Editing an antibody against PurS

The target is the phosphoribosylformylglycinamidine synthase subunit PurS from Pyrodictiaceae.

Target sequence: MPRHRVLVIVTYKPSARDPEGETLAAELRRLGYTWVQGIRAGKAFIVEVEAETREEAEKLVKEMAHETRLFNPAVHTLLVIPLA

Starting antibody Fv, with heavy (H:) and light (L:) chains each numbered sequentially: VH: QVQLLESGGKLVKPGGSLRLSCAASGFTFSNYNMIWIRQAPGKGLEWISYIDHKGRVRIYADSLMGRFTISRDNAKNSLYLQMNSLRTEDTAVYYCARISRDYSKDTDDSGAYEHWGQGTLVTVSS VL: DIVMTQSPLSLPVTPGEPASISCRSSQSLLYSDGKSYLEWYLQKPGQSPQLLIYLVSNRLSGVPDRFSGSGSGTDFTLKISRVEAEDAGVYYCMQGSQMPPTFGGGTKVEIK

Structure prediction before any mutation:
């Protein structure tokens, strides 16, 4: 089967506070980067997946993310990005 | 009787490579997800890698920095950990463990680690 | 990563007396399914870890009823109602609510 690498990014939902992102944005603005309006911090995983198609690989990663609790759907959002 | 038995741990020099094996018996190996966990001497436990029951999805701890590869051979009831570019901080007892979910059954499950192997010691030293 | 903090680090206990071990997480362990994936393991000297408690309070089959788990959110406790000599070892809490799974630093229970 073809092997895929998939980037999975976990961040807090827009409605949730992100203290790390807030602190970083404030520090950057203090240093003069005043065009920074906000930062969202998160965690990334690179997942290796054997699947026939890219679409199957994305489906497997989304299923695995729930099964392994890679993110908590109550408070997080998940971004799945296939890599080469 | 569920049994997991690790092997292959030995003394290696920094920069070296080593392959660990975990032999499974007493259950249908291909129905279970598997993990590797390590414990440095006198230290706590660290999860290091996961592989799903079909061997299609693999996840690694960030601390490994791409140096380790988990694999399985369901026909041989065996789990493997290929370790490359070994460092002194990789010195540990390495355990394999079975995640409790049984994919032959349609049941809710805790995902706990009920069954562990005995461990195999890897020593990385000059 | 969710940091798991145990206290005390060492717990000398007279046989027959109770023992209590605390585990705190850096984030809530409450998952979207209403469960908290908090487990307790015992590692006896020279042995691999063995599961005692899963999902905060469920004893694994074969674990004596003197062991009980409780807690919610970020605060969890393992209690041993009457410690026996065979209970000596290092106790670890572990969270499985968010990948990667992470372990507490351990609590060494010693029989005086």
């Amino acid at each position: 089967m073809p092997r895929h690498r998939v980037l999975v990014i976990v961040t807090y939902k827009p409605s949730a506070r992100d203290p790390e992102g807030e602190t970083l944005a404030a520090e950057l603005r203090r240093l003069g980067y005043t065009w920074v309006q906000g930062i969202r911090a998160g965690k990334a995983f690179i997942v290796e997946v054997e699947a026939e198609t890219r679409e199957e690989a994305e489906k497997l990663v989304k299923e695995m993310a729930h099964e392994t609790r890679l993110f908590n759907p109550a408070v997080h959002t998940l971004l799945v990005i296939p890599l080469a | 009787q569920v049994q997991l038995l690790e092997s292959g741990g030995k003394l290696v020099k920094p920069g070296g490579s080593l392959r660990l094996s975990c032999a499974a018996s007493g259950f249908t190996f291909s129905n279970y997800n598997m993990i590797w966990i390590r414990q440095a001497p006198g230290k706590g436990l660290e999860w290091i890698s996961y592989i799903d029951h079909k061997g299609r999805v693999r996840i690694y701890a960030d601390s490994l920095m791409g140096r380790f590869t988990i694999s399985r051979d369901n026909a041989k009831n065996s789990l493997y950990l290929q370790m490359n570019s070994l460092r002194t901080e990789d010195t540990a007892v390495y355990y394999c463990a079975r995640i409790s979910r049984d994919y032959s059954k349609d049941t809710d499950d805790s995902g706990a680690y009920e069954h562990w192997g005995q461990g195999t010691l890897v020593t990385v030293s000059s | 990563d969710i940091v798991m903090t145990q206290s005390p680090l060492s717990l000398p206990v007279t046989p027959g007396e109770p023992a209590s071990i605390s585990c705190r997480s850096s984030q809530s362990l409450l998952y979207s399914d209403g469960k908290s994936y908090l487990e307790w393991y015992l590692q006896k000297p020279g042995q691999s870890p063995q599961l005692l408690i899963y999902l905060v309070s469920n004893r694994l089959s074969g674990v004596p009823d003197r062991f009980s788990g409780s807690g919610s959110g970020t605060d969890f406790t393992l209690k041993i109602s009457r410690v026996e000599a065979e209970d000596a070892g290092v106790y670890y809490c572990m969270q499985g609510s968010q990948m990667p799974p992470t372990f507490g630093g351990g609590t060494k229970v010693e029989i005086k």

All structures and binding effects here are computed estimates that have not been tested by experiment.

What does H:V57A do to the starting design? Result: predicted affinity is lower. H:Val57, in CDR-H2, rests against Met64 on a target helix, whereas alanine only grazes it and target Glu48. Salt bridges from H:Arg56 to target Glu56 and from H:Arg101 to target Glu67 also disappear. The smaller side chain probably leaves a hydrophobic contact underfilled.

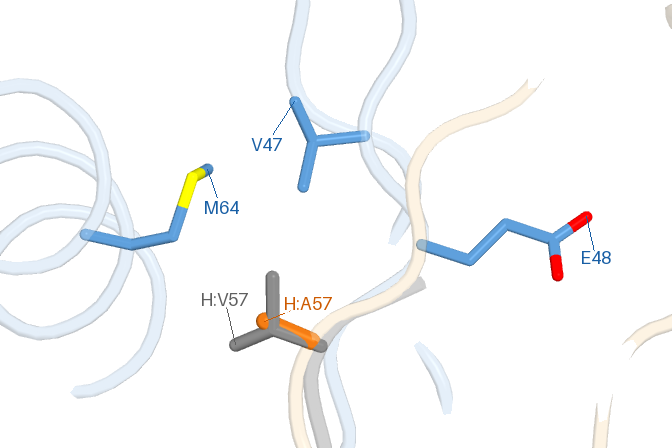
H:V57A beside target Val47, Glu48 and Met64, with the old side chain gray, the new one orange and target residues blue. Only one of the repeated predictions is pictured each time, with dashes for its possible hydrogen bonds; the text goes by what most predictions agree on, which may be fewer bonds.

How does L:S32D fare in CDR-L1? Result: computed binding goes down. L:Ser32 lies against Pro73 and Ala74 in a target loop, and its backbone hydrogen-bonds to target Asn72. The candidate cannot be placed reliably, so its contacts are unknown, but a charge may be costly beside these nonpolar residues.

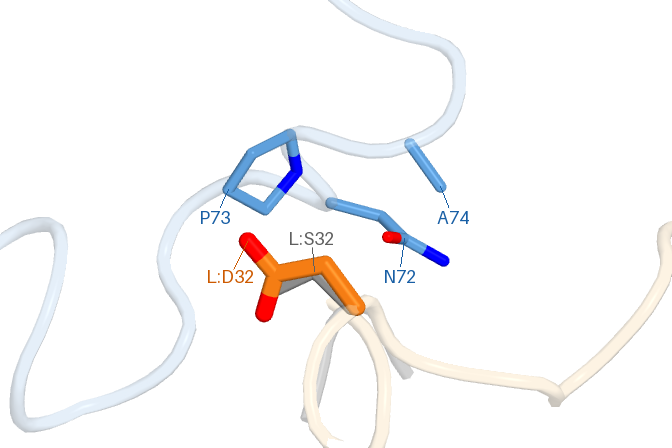
L:S32D with target Asn72, Pro73 and Ala74.

What about H:R56Y + L:S97W? Result: this candidate is predicted to bind much more weakly, and its position on the target is uncertain. H:Arg56 touches target Met1, hydrogen-bonds to the backbone of target Glu50 and forms a salt bridge with target Glu56, which tyrosine cannot reproduce. In CDR-L3, L:Ser97 only brushes target Arg69, and tryptophan adds considerable bulk there. Either edit could be responsible.

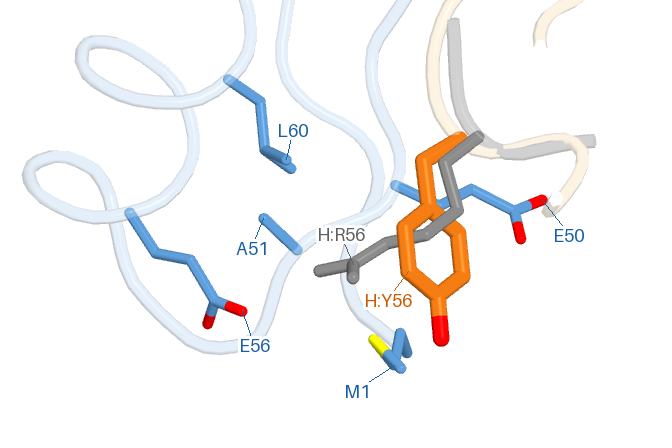
H:R56Y with target Met1, Glu50, Ala51, Glu56 and Leu60.

What happens with L:S32F + L:Y37I? Result: predicted affinity is far lower. No dependable model of the complex emerges. Phenylalanine may crowd the target loop where the small L:Ser32 fits, while isoleucine removes the ring that L:Tyr37 lays against target Arg69.

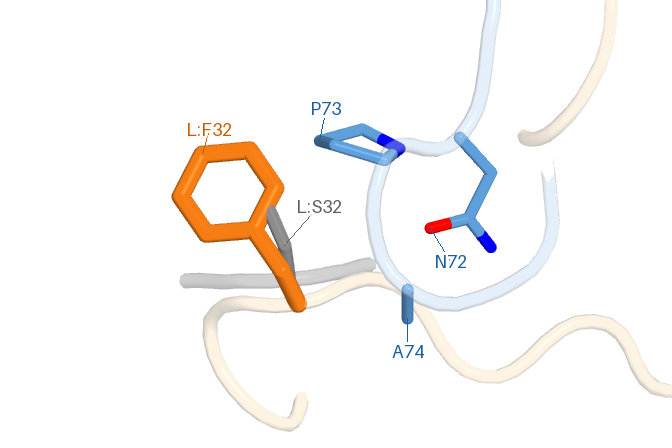
L:S32F with target Asn72, Pro73 and Ala74.

How does L:Y31L + L:G96D compare? Result: the antibody is much less likely to bind, by the model, and has no clear binding position. L:Tyr31 nestles against target Arg69, Asn72 and Pro73 and hydrogen-bonds to the backbone of target Phe71, a bond leucine's side chain cannot make. The backbone of L:Gly96 bonds to target Arg69. Aspartate might seem a natural partner for that arginine, but any benefit is hidden in this pair.

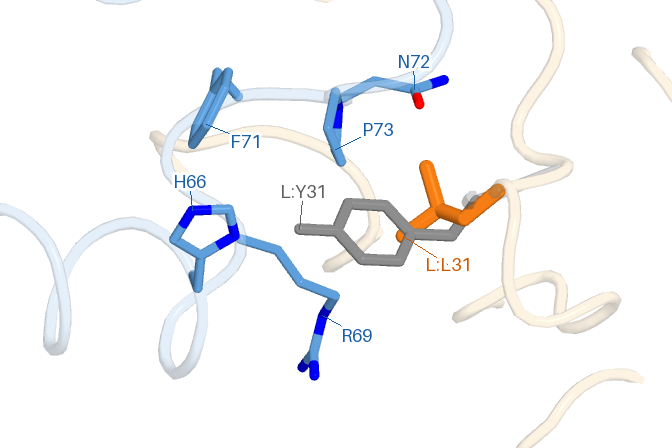
L:Y31L with target His66, Arg69, Phe71, Asn72 and Pro73.

What comes of L:Q27L + L:S32G + L:M99K? Result: the combination is predicted to be harmful, with the placement unresolved. L:Gln27 has only a glancing contact with target Tyr12, and glycine strips the side chain from L:Ser32. L:Met99, in CDR-L3, sits against target Phe45, Thr68 and Leu70. Lysine would bring a charge into that largely hydrophobic patch, a plausible cost that cannot be separated from the other edits.

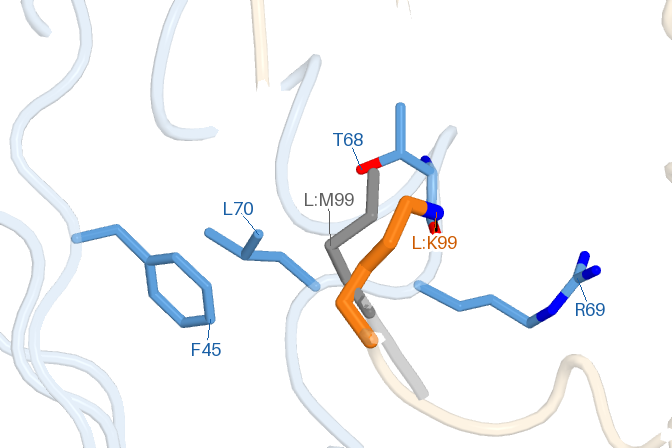
L:M99K with target Phe45, Thr68, Arg69 and Leu70.

And H:R56L + L:Y31R + L:S32D? Result: computed binding drops sharply, and no trustworthy arrangement is found. Leucine cannot keep the H:Arg56 salt bridge, and arginine in place of L:Tyr31 would put a positive charge beside target Arg69. L:S32D was already unfavorable alone, so the larger drop suggests that one or both of its companions add to the cost.

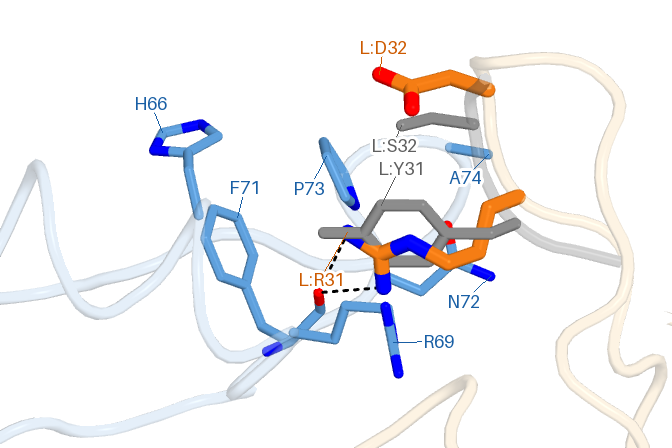
L:Y31R + L:S32D with target His66, Arg69, Phe71, Asn72, Pro73 and Ala74.

What is the effect of H:R101T + L:Y31F + L:G96R? Result: predicted affinity is lower. In CDR-H3, H:Thr101 gives up the salt bridge to target Glu67 and finds no lasting replacement. L:Phe31 still lies against the target loop but lacks the hydroxyl that bonded to Phe71. L:Arg96 keeps the backbone bond to target Arg69 while placing a like charge near it. Each change could contribute, and the starting design remains the running best.

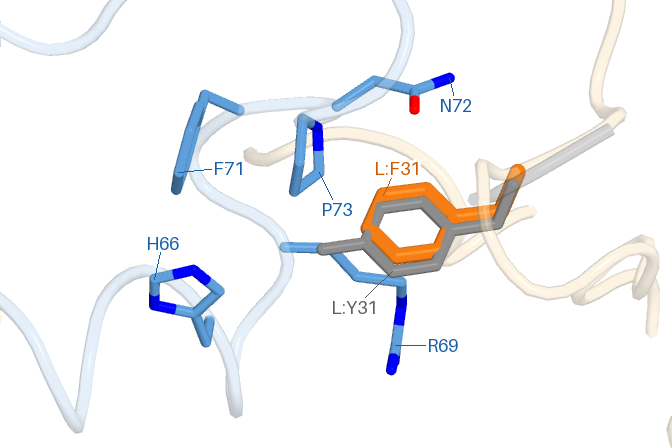
L:Y31F with target His66, Arg69, Phe71, Asn72 and Pro73.

How about H:R58K + L:S97H? Result: the pair is predicted to bind more weakly, with no reliable view of its contacts. H:Arg58 pairs backbone to backbone with Glu48 on a target strand and forms a salt bridge with target Glu50, despite the nearby positive charge of target Arg3. Lysine retains the charge but may not match arginine's geometry. Alternatively, histidine may fit poorly where L:Ser97 skims target Arg69.

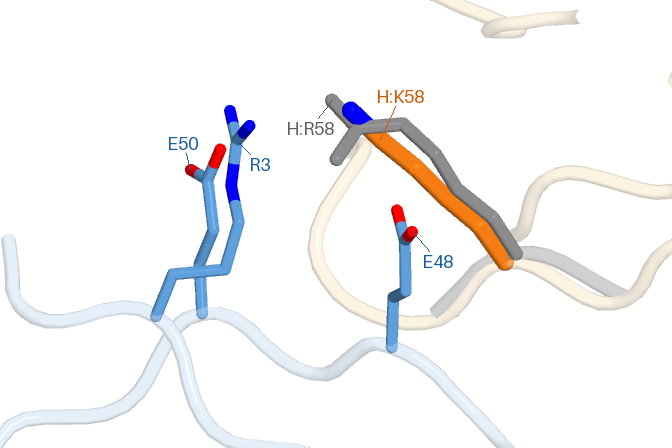
H:R58K with target Arg3, Glu48 and Glu50.

What does L:M99F do? Result: predicted affinity is higher, and this candidate becomes the running best. Like methionine, L:Phe99 contacts target Thr68 and Leu70 and makes a backbone hydrogen bond with target Arg69. It loses the contact with target Phe45, while H:Tyr50 gains one with target Met64. The rigid, nonpolar ring may settle the interface more snugly, though the contacts alone do not establish why.

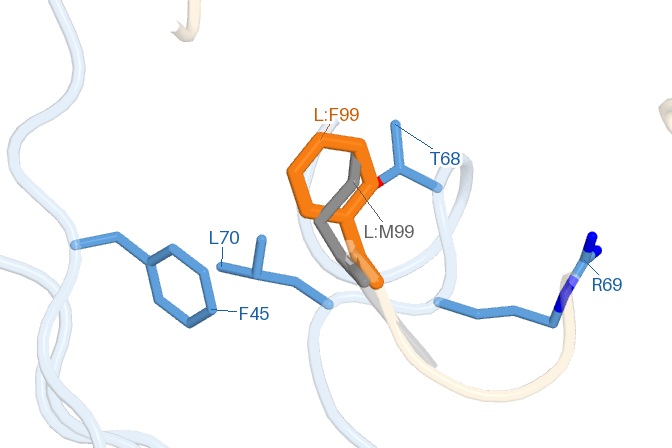
L:M99F with target Phe45, Thr68, Arg69 and Leu70.

With L:Phe99 carried forward, what does H:V57R do? Result: computed binding goes down steeply, and the antibody cannot be positioned with confidence. A long, charged side chain replaces the valine against target Met64. Together with the alanine result, this suggests that the site needs enough nonpolar bulk and tolerates arginine poorly, even with target Glu48 nearby.

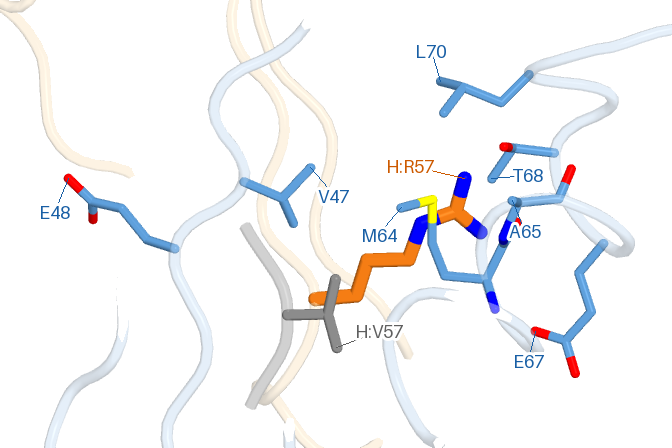
H:V57R laid onto the earlier design's pose, with target Val47, Glu48, Met64, Glu67, Thr68 and Leu70.

How does H:N33R + L:F99E fare? Result: the candidate is far less likely to bind, by the model, and its contacts are uncertain. H:Asn33, in CDR-H1, sits at the edge of contact with target Glu67, so arginine could in principle offer a salt bridge. Glutamate, however, replaces the L:Phe99 ring against target Thr68 and Leu70. As with lysine earlier, a charge in this patch is a likely problem, though neither was tried alone.

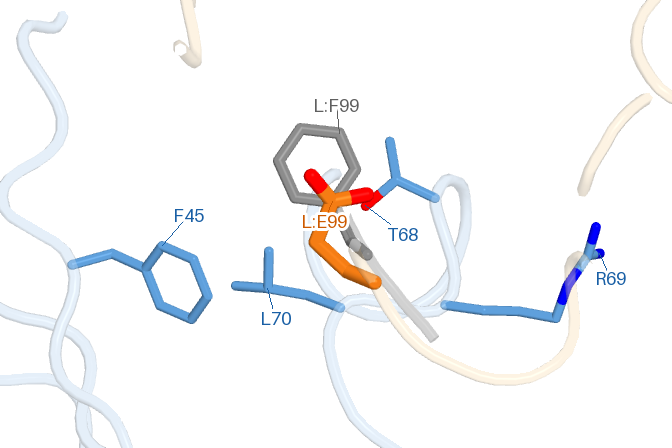
L:F99E with target Phe45, Thr68, Arg69 and Leu70.

What happens with H:V57I + H:Y103L? Result: the pair is predicted to bind more tightly and joins L:M99F in the running best. H:Ile57 keeps the contact with target Met64 and extends to Leu60 on the same helix. H:Leu103 only grazes target Glu67, where tyrosine both packed and hydrogen-bonded. H:Tyr50 also lets go of target Met64, and H:Arg56 of target Met1. Fuller hydrophobic packing by isoleucine would fit the earlier results at that position, but the credit belongs to the pair.

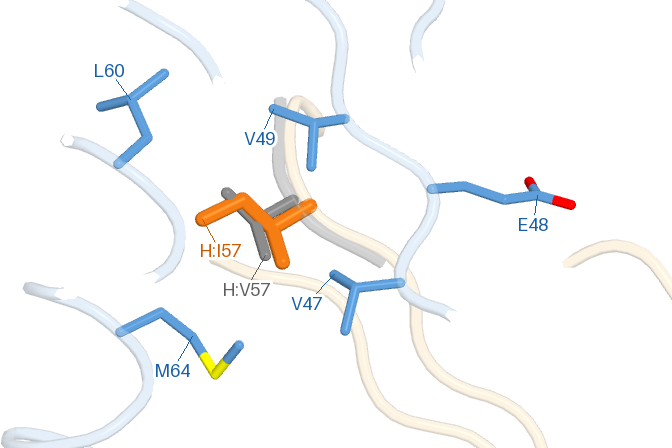
H:V57I with target Val47, Glu48, Val49, Leu60 and Met64.

What about H:H53Y + H:G111S + L:N58K? Result: computed binding goes up, and all three edits are carried forward. These positions, in CDR-H2, CDR-H3 and CDR-L2 respectively, make no sustained contact with the target before or after. Elsewhere, H:Tyr50 regains target Met64, and H:Asp102 comes up against target Glu67 despite their like charges. The contacts do not clearly explain the gain, which may be an indirect effect on loop shape.

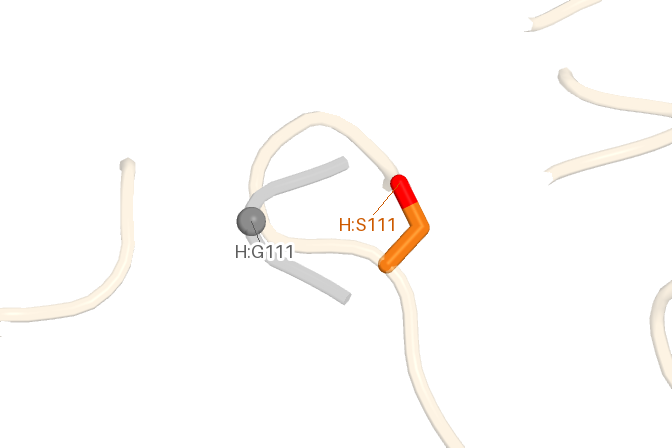
H:G111S with the old binder laid onto the new pose and no target residue close enough to draw.

What is the effect of H:R58E + H:S104H + L:Y31H? Result: predicted affinity is much lower than for the running best, and the placement is unreliable. Glutamate turns the H:Arg58 attraction to target Glu50 into a probable repulsion. Histidine adds bulk where H:Ser104 lightly touches target His66, Glu67 and Arg69, and it probably cannot match the reach of L:Tyr31 toward target Phe71. Their separate effects are unknown.

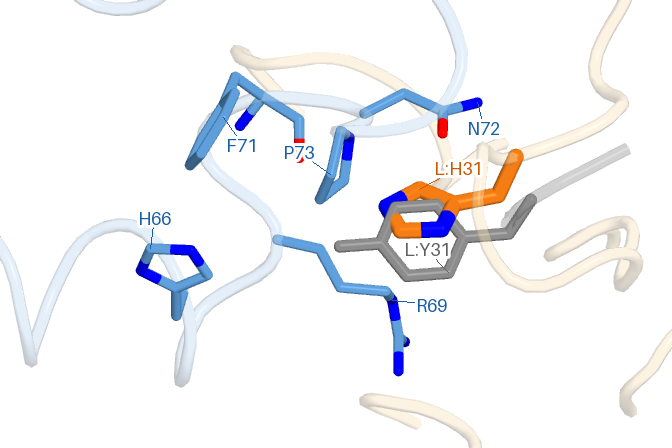
L:Y31H laid onto the earlier design's pose, with target His66, Arg69, Phe71, Asn72 and Pro73.

The best design overall carries H:H53Y + H:V57I + H:Y103L + H:G111S + L:N58K + L:M99F. It is predicted to bind much more tightly than the start, with moderate confidence in the modeled interface.

Final sequence: VH: QVQLLESGGKLVKPGGSLRLSCAASGFTFSNYNMIWIRQAPGKGLEWISYIDYKGRIRIYADSLMGRFTISRDNAKNSLYLQMNSLRTEDTAVYYCARISRDLSKDTDDSSAYEHWGQGTLVTVSS VL: DIVMTQSPLSLPVTPGEPASISCRSSQSLLYSDGKSYLEWYLQKPGQSPQLLIYLVSKRLSGVPDRFSGSGSGTDFTLKISRVEAEDAGVYYCMQGSQFPPTFGGGTKVEIK

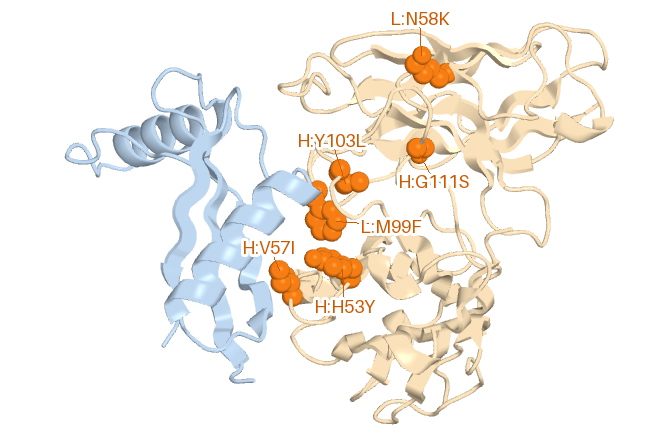
The whole final complex, with the target pale blue, the binder pale orange and side chains that differ from the start as orange spheres.

So what does this target want? The predictions favor nonpolar side chains against its helix and the adjoining loop. H:Ile57 covers target Leu60 and Met64, supported by H:Tyr50 and H:Ile59, while L:Phe99 covers target Thr68 and Leu70. They also favor keeping H:Arg56 and H:Arg58, which pair with the target strand and form salt bridges to Glu56 and Glu50, although both were changed only alongside other edits. H:Asp62 and L:Asp1 supply negative partners for target Lys43.

Along the target loop from Arg69 to Ala74, the favored arrangement keeps the ring and hydroxyl of L:Tyr31, the small L:Ser32, and L:Tyr37 and L:Gly96. In the final model, H:Leu103 also packs against target Thr68 and Arg69, and H:Asp106 forms a salt bridge with that arginine.

The clearest things to avoid, by these predictions, are alanine or arginine in place of H:Ile57 and aspartate in place of L:Ser32. Combined edits also argue, less directly, against charges replacing L:Phe99, bulky residues replacing L:Ser32 or L:Ser97, and giving up L:Tyr31.